# Side-chain substitutions in a minibinder against a DUF6933 protein

The target was a bacterial DUF6933 domain-containing protein, and the sequence used may represent only one domain of it.

Target sequence: MSYSLHCTKKLLDRIKPQIEPGSDEPGTLLGNWYATALFWRPQLVLLVNERTLLPVLLPLAPATTLADRFPQQLESVLTAHGVARERIAAEIAQMSEVRYAKTASRSHVGVMNEFSFLAEVYRDHPGTGDLIEFSLKLAEVPCGPLYKRLGTPERELQFLFAIQPG

The starting design was a 69-residue helical minibinder: MSLYEEARRMNEAELKEFIKRLAEEFLRRYPSGEDAELIRKAVRKAEEEGKFTLRRAGFVVRIYEKAEQ

Co-folded model of the target and the binder:
């Protein structure tokens, strides 16, 4: 089963993957992801879920192992959000193959830029050394595209996995 | 109407005024601490970029509403 990472140019320049069309039938509930690099020390990848805008942070290095490390990081983030373990396992089981694609729209670039701004604001704040906790903080912020639904990535995730809001 | 719902109705110039006024109100009441530092940093970075977006307003609103609980 596959999913796509729609990466910014600066991230693709680090991974240097074979570029493919994005997956049109991802096997996961979350579907495809958008990704960019944050050139901090250490350098990070910021991923944002296409469907929920759920953010995930993980180390960039080594860039060639990103696809191997992302499902494990996503498992940890979903656990921290309170997603049931069997739902997480089902999700991760469908992430065996990655397709690298370009970001194709200015709206996705805009979403990446806004999350990069928020991440930079939180940078060096207590708790942001733990990338799981950092990812949770970013998920709490209202997003305009989610207004007519649940308003934040956290709430969209809770709805998708049938979790009672806290 | 909630602060976020008010912000949704605003253009960028209005968002700039909204963000700065809400940040000033927050800092008058809560001038120190981690949330004050986050508010100052968010406003400074938005000014440096010259962009005042709904999501950036949402961040300030989130901090303000948590402090009011």
């Amino acid at each position: 089963m596959s999913y796509s990472l729609h990466c910014t140019k600066k991230l693709l320049d680090r991974i240097k993957p074979q570029i493919e069309p994005g997956s049109d039938e991802p096997g996961t509930l979350l579907g495809n992801w958008y990704a960019t690099a944050l050139f901090w020390r250490p350098q990070l990848v910021l991923l944002v879920n296409e469907r929920t805008l759920l953010p995930v942070l993980l180390p960039l290095a080594p860039a060639t192992t990103l696809a191997d490390r992302f499902p494990q990081q996503l498992e940890s983030v979903l656990t921290a959000h309170g997603v049931a373990r069997e739902r997480i396992a089902a999700e991760i089981a469908q992430m065996s193959e990655v397709r690298y694609a370009k970001t194709a729209s200015r709206s996705h670039v805009g979403v990446m830029n806004e999350f990069s701004f928020l991440a930079e604001v939180y940078r060096d704040h207590p708790g942001t050394g733990d990338l799981i906790e950092f990812s949770l903080k970013l998920a709490e912020v209202p997003c305009g595209p989610l207004y007519k639904r649940l308003g934040t990535p956290e709430r969209e995730l809770q709805f998708l996995f049938a979790i009672q809001p806290g | 109407m909630s602060l976020y719902e008010e912000a949704r109705r605003m253009n960028e110039a209005e968002l700039k005024e909204f963000i700065k006024r809400l940040a000033e109100e927050f800092l008058r009441r809560y001038p120190s601490g981690e949330d004050a530092e986050l508010i100052r940093k968010a406003v400074r970075k938005a000014e440096e970029e010259g962009k005042f977006t709904l999501r950036r307003a949402g961040f300030v609103v989130r901090i303000y509403e948590k402090a009011e609980q």

The site spanned two stretches of the target. One ran along a helix from Glu114 to Tyr122, by way of Phe115, Phe117, Leu118, Glu120 and Val121, and continued into a loop bearing Arg123, His125 and Pro126. The other comprised Glu140, the loop residues Val141, Pro142 and Cys143, and then Gly144 and Tyr147. The binder faced this surface mainly with helices 3 and 4, with helix 1 reaching toward Pro142 and Tyr147.

All structures and effects on binding described here were computed, and none was measured. Every substitution was made in the binder, and each trial was built on and compared with the incumbent, the best design up to that point.

## 1. Leucine 38 to alanine

Changing leucine 38 to alanine, in helix 3, was predicted to be severely damaging. The leucine had rested against the target's Val121, Tyr122 and His125, whereas the alanine variant could not be placed on the target with confidence. A lone methyl group probably left too much of this patch uncovered. The starting design remained the incumbent.

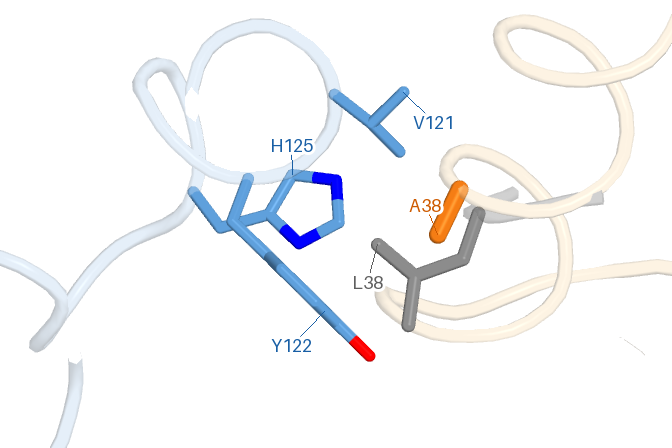
Leucine 38 to alanine beside the target's Val121, Tyr122 and His125, with the old side chain in gray, the new one in orange and target residues in blue. These views use one predicted model apiece and draw its polar contacts as dashes; the text follows the consensus of the predictions, so the two can differ.

## 2. Tyrosine 4 to tryptophan

With tyrosine 4 to tryptophan, in helix 1, predicted binding was essentially unchanged. Both rings lay against the target's Pro142, but the tyrosine's hydrogen bond to the backbone of Gly144 was lost. Either that bond mattered little or the larger ring compensated for it. Tyr4 was retained.

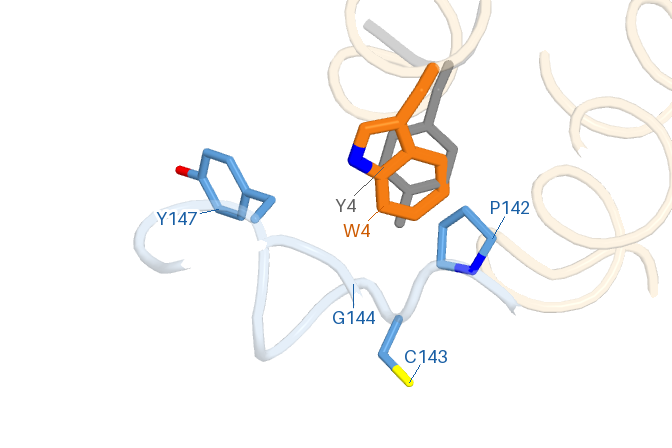
Tyrosine 4 to tryptophan, shown with the target's Pro142, Gly144 and Tyr147.

## 3. Alanine 46 to glutamate

Alanine 46 to glutamate, in helix 3, was predicted to diminish binding. Old and new side chains both touched the target's Phe117, and binder Arg55 gained a contact with Val111. The contacts alone did not explain the decline, although a carboxylate may have been a poor neighbor for a nonpolar ring. The substitution was dropped.

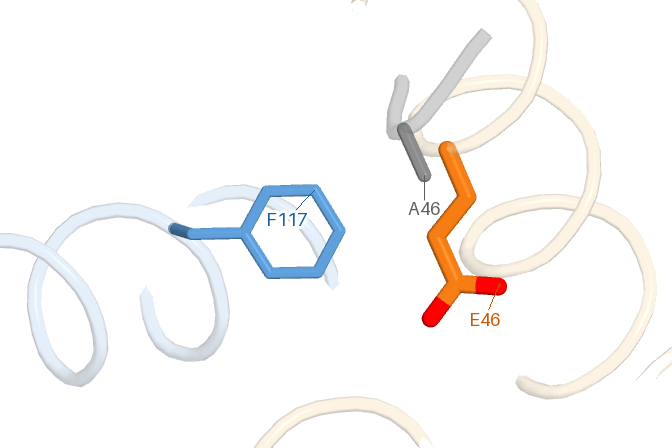
Alanine 46 to glutamate next to the target's Phe117.

## 4. Arginine 56 to glutamate

Predicted binding was sharply reduced by arginine 56 to glutamate, in helix 4. The arginine had formed a salt bridge with the target's Glu114 while lying against Phe117; the variant had no reliable bound arrangement. Reversing the charge presumably turned attraction to Glu114 into repulsion. Arg56 stayed.

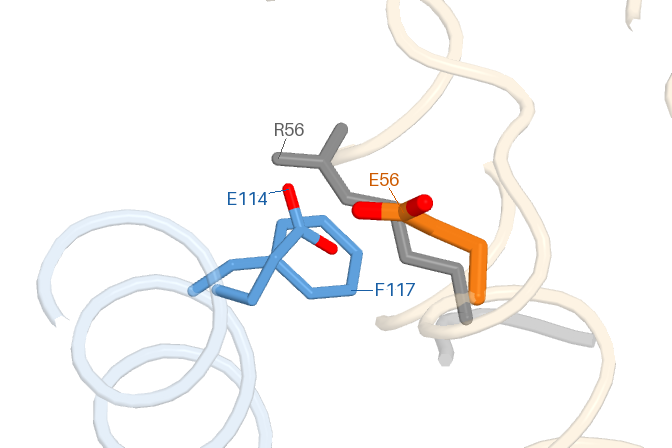
Arginine 56 to glutamate near the target's Glu114 and Phe117, with the variant overlaid on the earlier design's pose.

## 5. Alanine 42 to leucine and glycine 58 to aspartate

Together, alanine 42 to leucine and glycine 58 to aspartate were predicted to boost binding greatly. In helix 3, Ala42 had reached only the target's Val121, while leucine extended to Phe117 as well. In helix 4, Gly58 had merely grazed Val141 and Pro142, while aspartate settled against Pro142 and Tyr147 and made a hydrogen bond to the latter. Binder Leu54 also came into contact with Tyr147.

Leucine plausibly buried more nonpolar surface, and aspartate supplied a side chain where there had been none. Neither was tested alone, so the credit could not be divided. Both entered the new incumbent.

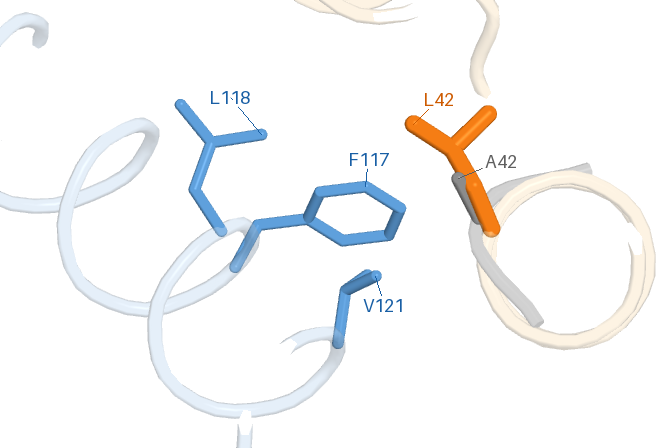
Alanine 42 to leucine, shown with the target's Phe117, Leu118 and Val121.

## 6. Arginine 8 to methionine

Replacing arginine 8 with methionine, in helix 1, was predicted to be highly damaging. Arginine had leaned on the target's Tyr147, but methionine kept no lasting contact with the target. Farther away, binder Lys41 lost its hydrogen bond to the Val121 backbone and binder Arg62 lost its salt bridge to Glu140. A positive charge can interact favorably with an aromatic ring, and removing it may have loosened the whole arrangement. The incumbent stood.

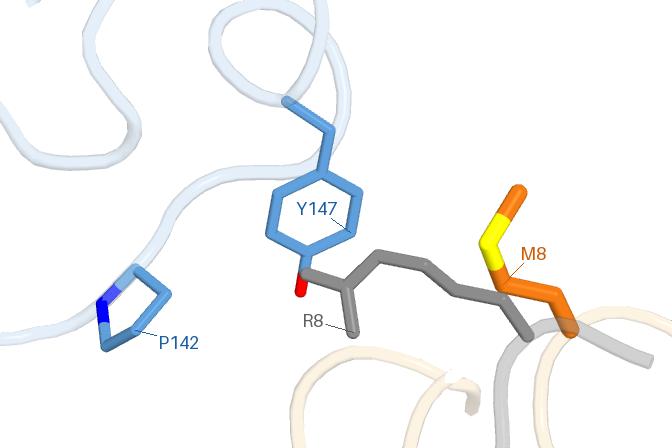
Arginine 8 to methionine near the target's Pro142 and Tyr147.

## 7. Phenylalanine 59 to tyrosine

Phenylalanine 59 to tyrosine, in helix 4, greatly reduced predicted binding. Phenylalanine had nestled among the target's Leu118, Val121, Tyr122 and Val141. Tyrosine gained a hydrogen bond to Tyr122 but gave up Val121, while binder Glu34 parted from Pro126 and binder Arg55 from Leu118. The hydroxyl probably fitted poorly in this hydrophobic hollow, costing more than its hydrogen bond repaid. Phe59 was kept.

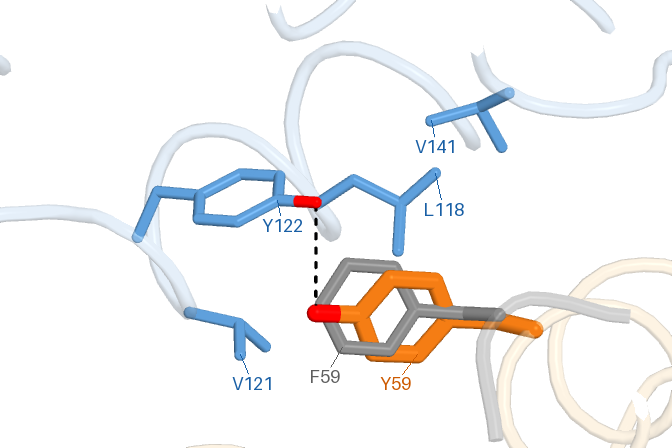
Phenylalanine 59 to tyrosine among the target's Leu118, Val121, Tyr122 and Val141.

## 8. Arginine 62 to methionine

Predicted binding was improved by arginine 62 to methionine, in helix 4. Arginine had engaged only the target's Glu140, through packing, a salt bridge and a hydrogen bond to its backbone. Methionine spread across Glu140, Val141 and Pro142, and binder Lys66 took over the salt bridge. The design therefore appeared to gain nonpolar coverage without leaving Glu140 unpaired. This variant became the incumbent.

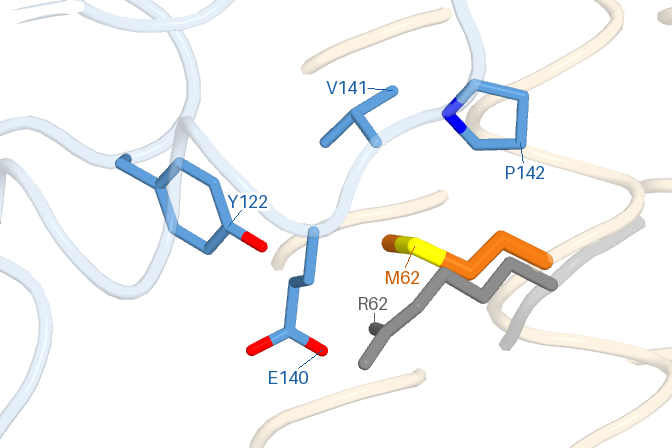
Arginine 62 to methionine, shown with the target's Glu140, Val141 and Pro142.

## 9. Leucine 38 to isoleucine

Leucine 38 to isoleucine was predicted to be tolerated. The isoleucine in helix 3 kept the target's Tyr122 and His125 but no longer reached Val121, and binder Glu34 gained a hydrogen bond to His125. Set beside the alanine result, this suggested that hydrophobic bulk mattered more here than exact shape. With no clear gain, leucine stayed.

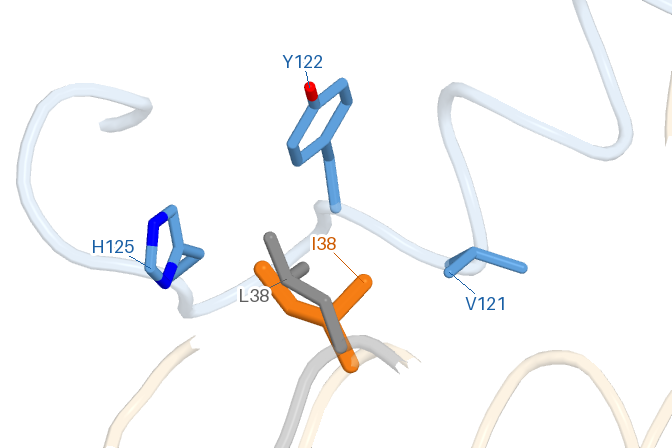
Leucine 38 to isoleucine beside the target's Val121, Tyr122 and His125.

## 10. Arginine 8 to lysine

Arginine 8 to lysine left predicted binding about the same. Like arginine, lysine reached from helix 1 to lie against the target's Tyr147. Since uncharged methionine had lost that contact, a long, positively charged side chain seemed to be what the position needed. The incumbent kept Arg8.

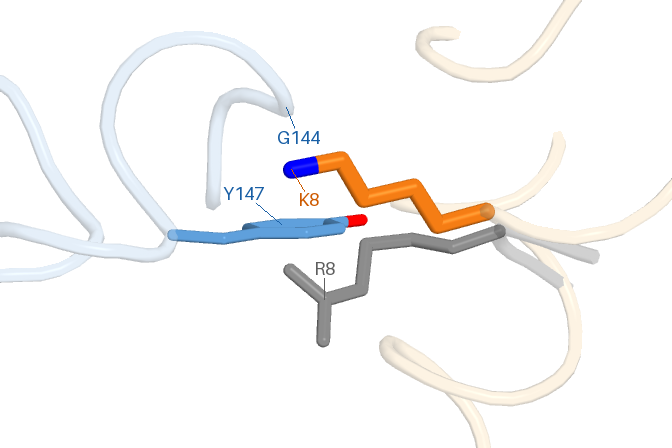
Arginine 8 to lysine near the target's Gly144 and Tyr147.

## 11. Arginine 55 to methionine

Changing arginine 55 to methionine, in helix 4, was predicted to be advantageous. Arginine had lain against the target's Glu114, Phe115, Leu118, Pro142 and Cys143, with hydrogen bonds to the backbone of Val141 and Pro142. Methionine gave up those bonds and packed against Val141 in place of Pro142, keeping the other neighbors. Binder Phe59 also lost touch with Val121.

The pocket was largely nonpolar, so a flexible, uncharged side chain probably filled it without the cost of stripping water from a charged group. Met55 was carried into the new incumbent.

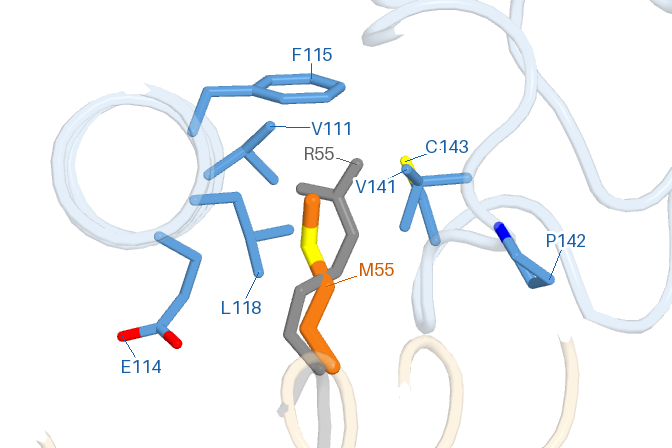
Arginine 55 to methionine among the target's Glu114, Phe115, Leu118, Val141, Pro142 and Cys143.

## 12. Lysine 51 to glutamate and arginine 56 to glutamate

Combining lysine 51 to glutamate with arginine 56 to glutamate was predicted to diminish binding drastically. Lys51, in a binder loop, had only brushed the target's Glu114, whereas Arg56 had paired with it and touched Phe117. No dependable model of the complex emerged. Both substitutions put negative charge near Glu114, but Glu56 alone had already been very damaging, so the effect of Glu51 remained unknown. Neither was kept.

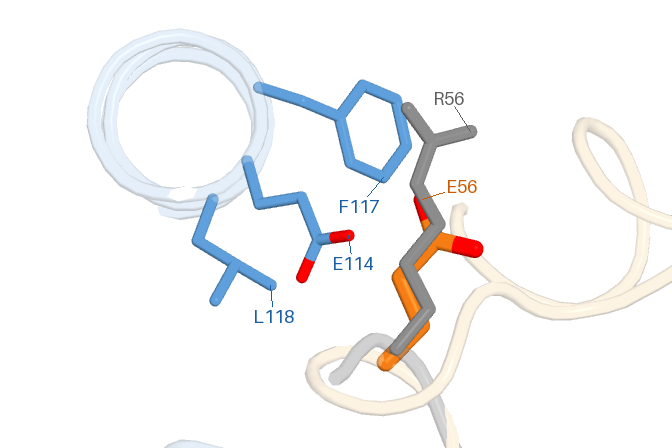
Arginine 56 to glutamate, shown with the target's Glu114, Phe117 and Leu118.

## 13. Glutamate 5 to aspartate

For glutamate 5 to aspartate, in helix 1, predicted binding was unchanged. Glutamate had only skimmed the target's Tyr147, and the shorter aspartate made no persistent contact. Binder Glu34 also slipped away from His125. Position 5 seemed too peripheral for the shortening to matter, and Glu5 remained.

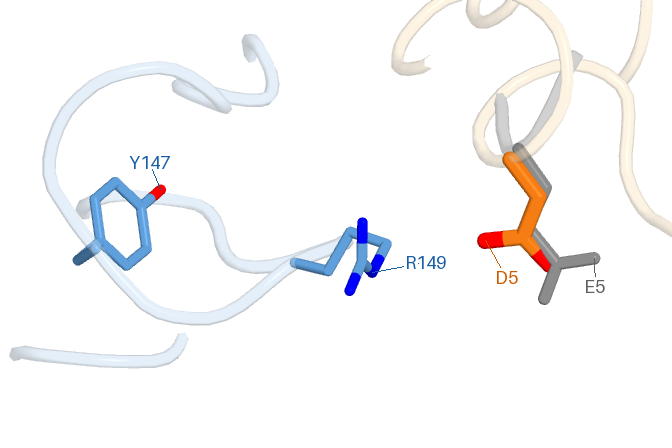
Glutamate 5 to aspartate near the target's Tyr147 and Arg149.

## 14. Glutamate 5 to leucine and arginine 56 to tyrosine

Predicted binding was reduced when glutamate 5 to leucine was paired with arginine 56 to tyrosine. Leu5 lost the faint contact with the target's Tyr147. Tyr56 still lay against Glu114 and Phe117 but could not form the salt bridge, and binder Glu49 gained a contact with Phe117. Given the earlier trials at both positions, the missing charge pair was the likelier cause, though this trial did not isolate it. The pair was discarded.

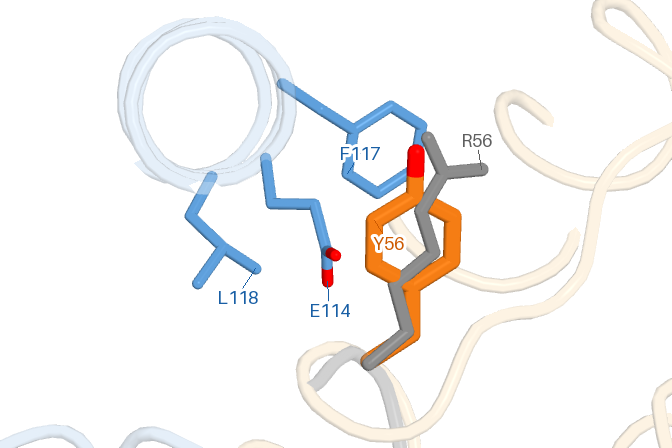
Arginine 56 to tyrosine beside the target's Glu114, Phe117 and Leu118.

## 15. Aspartate 58 to glutamate

Aspartate 58 to glutamate, in helix 4, was predicted to be neutral. In the incumbent, aspartate now rested only on the target's Pro142, without its earlier hydrogen bond to Tyr147. Glutamate kept Pro142 and added a hydrogen bond to the Gly144 backbone, while binder Met55 lost contact with Leu118. The gain and loss may have offset each other. Asp58 was retained.

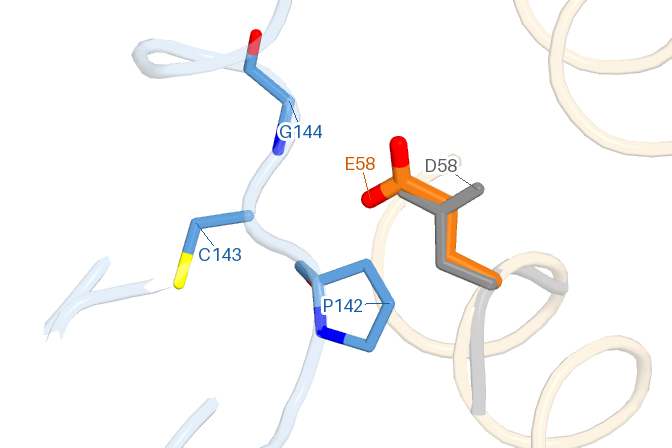
Aspartate 58 to glutamate, shown with the target's Pro142, Cys143 and Gly144.

## 16. Glutamate 34 to aspartate

Shortening glutamate 34 to aspartate, in helix 3, made no appreciable difference to predicted binding. Glutamate had touched the target's His125 and Pro126, and aspartate reached only Pro126. The His125 contact, at the rim of the site, apparently contributed little. The incumbent was unaltered.

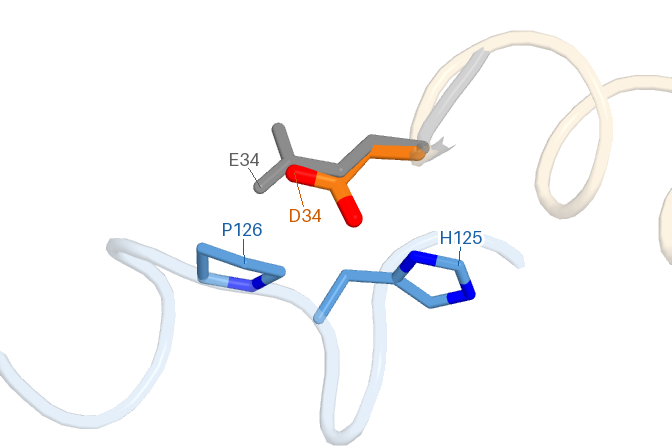
Glutamate 34 to aspartate next to the target's His125 and Pro126.

## 17. Glutamate 5 to glutamine and methionine 62 to leucine

Glutamate 5 to glutamine and methionine 62 to leucine were together predicted to be tolerated. Gln5 gave up the marginal contact with the target's Tyr147, and Leu62 covered Glu140 and Val141 but not Pro142. Meanwhile binder Leu54 regained its contact with Tyr147, and binder Asp58 its hydrogen bond to that residue. Leucine seemed a workable nonpolar alternative at position 62, at least in this pairing. Neither substitution was adopted.

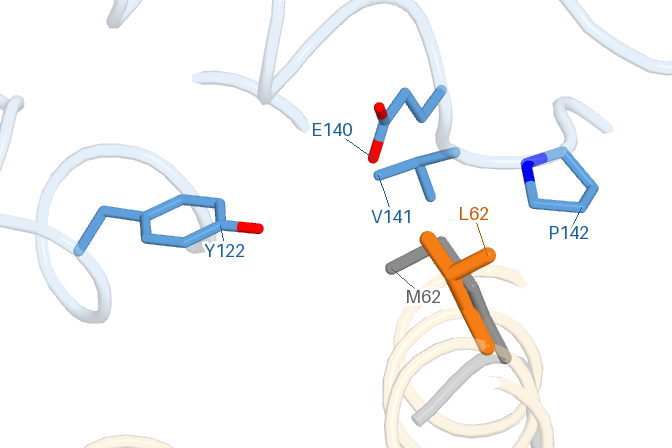
Methionine 62 to leucine, shown with the target's Glu140, Val141 and Pro142.

## 18. Leucine 38 to isoleucine

Tried now in the design carrying Met55, leucine 38 to isoleucine again left predicted binding unchanged. Isoleucine once more held the target's Tyr122 and His125 while letting go of Val121. This time binder Glu34 lost its contact with His125, which suggested that the earlier tolerance had not depended on a hydrogen bond between those residues. Leu38 stayed.

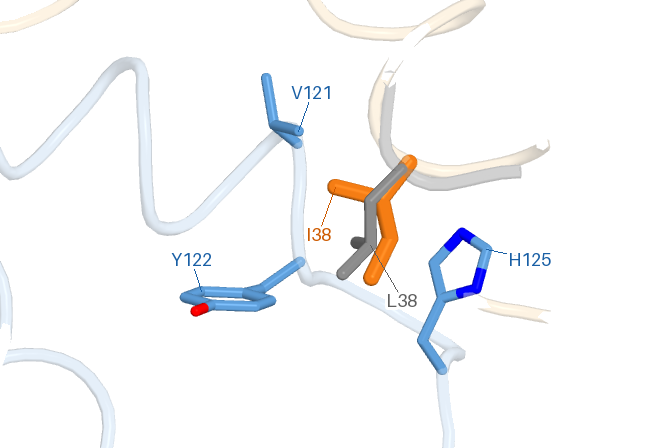
Leucine 38 to isoleucine, shown with the target's Val121, Tyr122 and His125.

## 19. Leucine 15 to arginine

Leucine 15 to arginine, in helix 2, was predicted to be tolerated. Neither side chain made sustained contact with the target, which probably explained why such a large chemical change had so little effect. It was not carried forward.

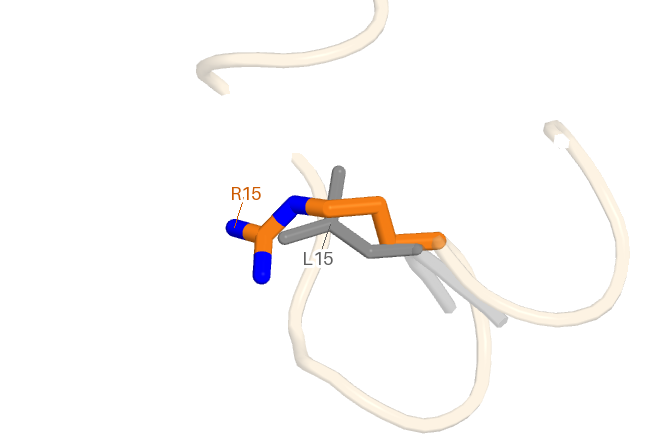
Leucine 15 to arginine, with no target residue near enough to be drawn.

## The resulting design

The best design was the incumbent established in trial 11. It carried alanine 42 to leucine, arginine 55 to methionine, glycine 58 to aspartate and arginine 62 to methionine. Its predicted binding was greatly improved over the start, and its interface was modelled with confidence.

Final sequence: MSLYEEARRMNEAELKEFIKRLAEEFLRRYPSGEDAELIRKLVRKAEEEGKFTLMRADFVVMIYEKAEQ

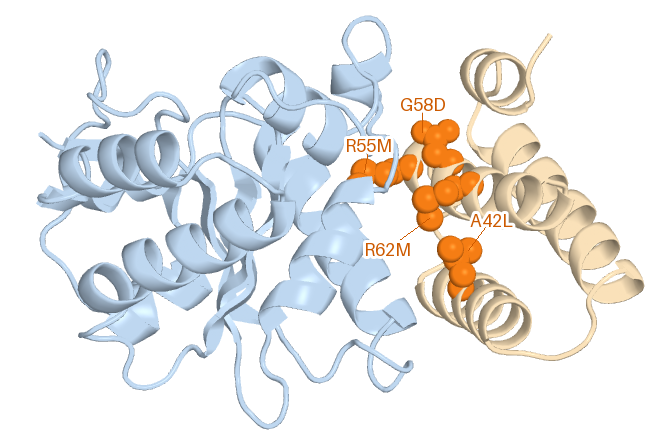
The whole final complex, with the target in pale blue, the binder in pale orange and the side chains that differ from the start as orange spheres.

## What the predictions favored

The predictions favored a nonpolar center on binder helices 3 and 4. Position 38 needed a bulky aliphatic side chain, leucine or isoleucine, against the target's Tyr122 and His125. Position 59 preferred phenylalanine among Leu118, Tyr122 and Val141. Methionine outperformed arginine both at 55, in the pocket lined by Phe115, Leu118 and Cys143, and at 62, over Val141 and Pro142. Leu42, covering Phe117 and Val121, and Asp58, resting on Pro142, were favored as a pair.

Around this center, the models favored positive charge at specific places: binder Arg56 opposite the target's Glu114, and arginine or lysine at position 8 against Tyr147. Binder Lys41, Lys45 and Thr53 also made polar contacts along the target's helix and adjoining loop, but were never varied. Binder positions 4, 5, 15 and 34 tolerated the single substitutions tried there.

The predictions argued against shrinking position 38 to alanine, adding a hydroxyl at 59, placing glutamate at 46 or 56, and removing the charge at 8. A new hydrogen bond was no guarantee of better predicted binding; the more useful guide was whether a side chain's size and polarity matched the target surface around it.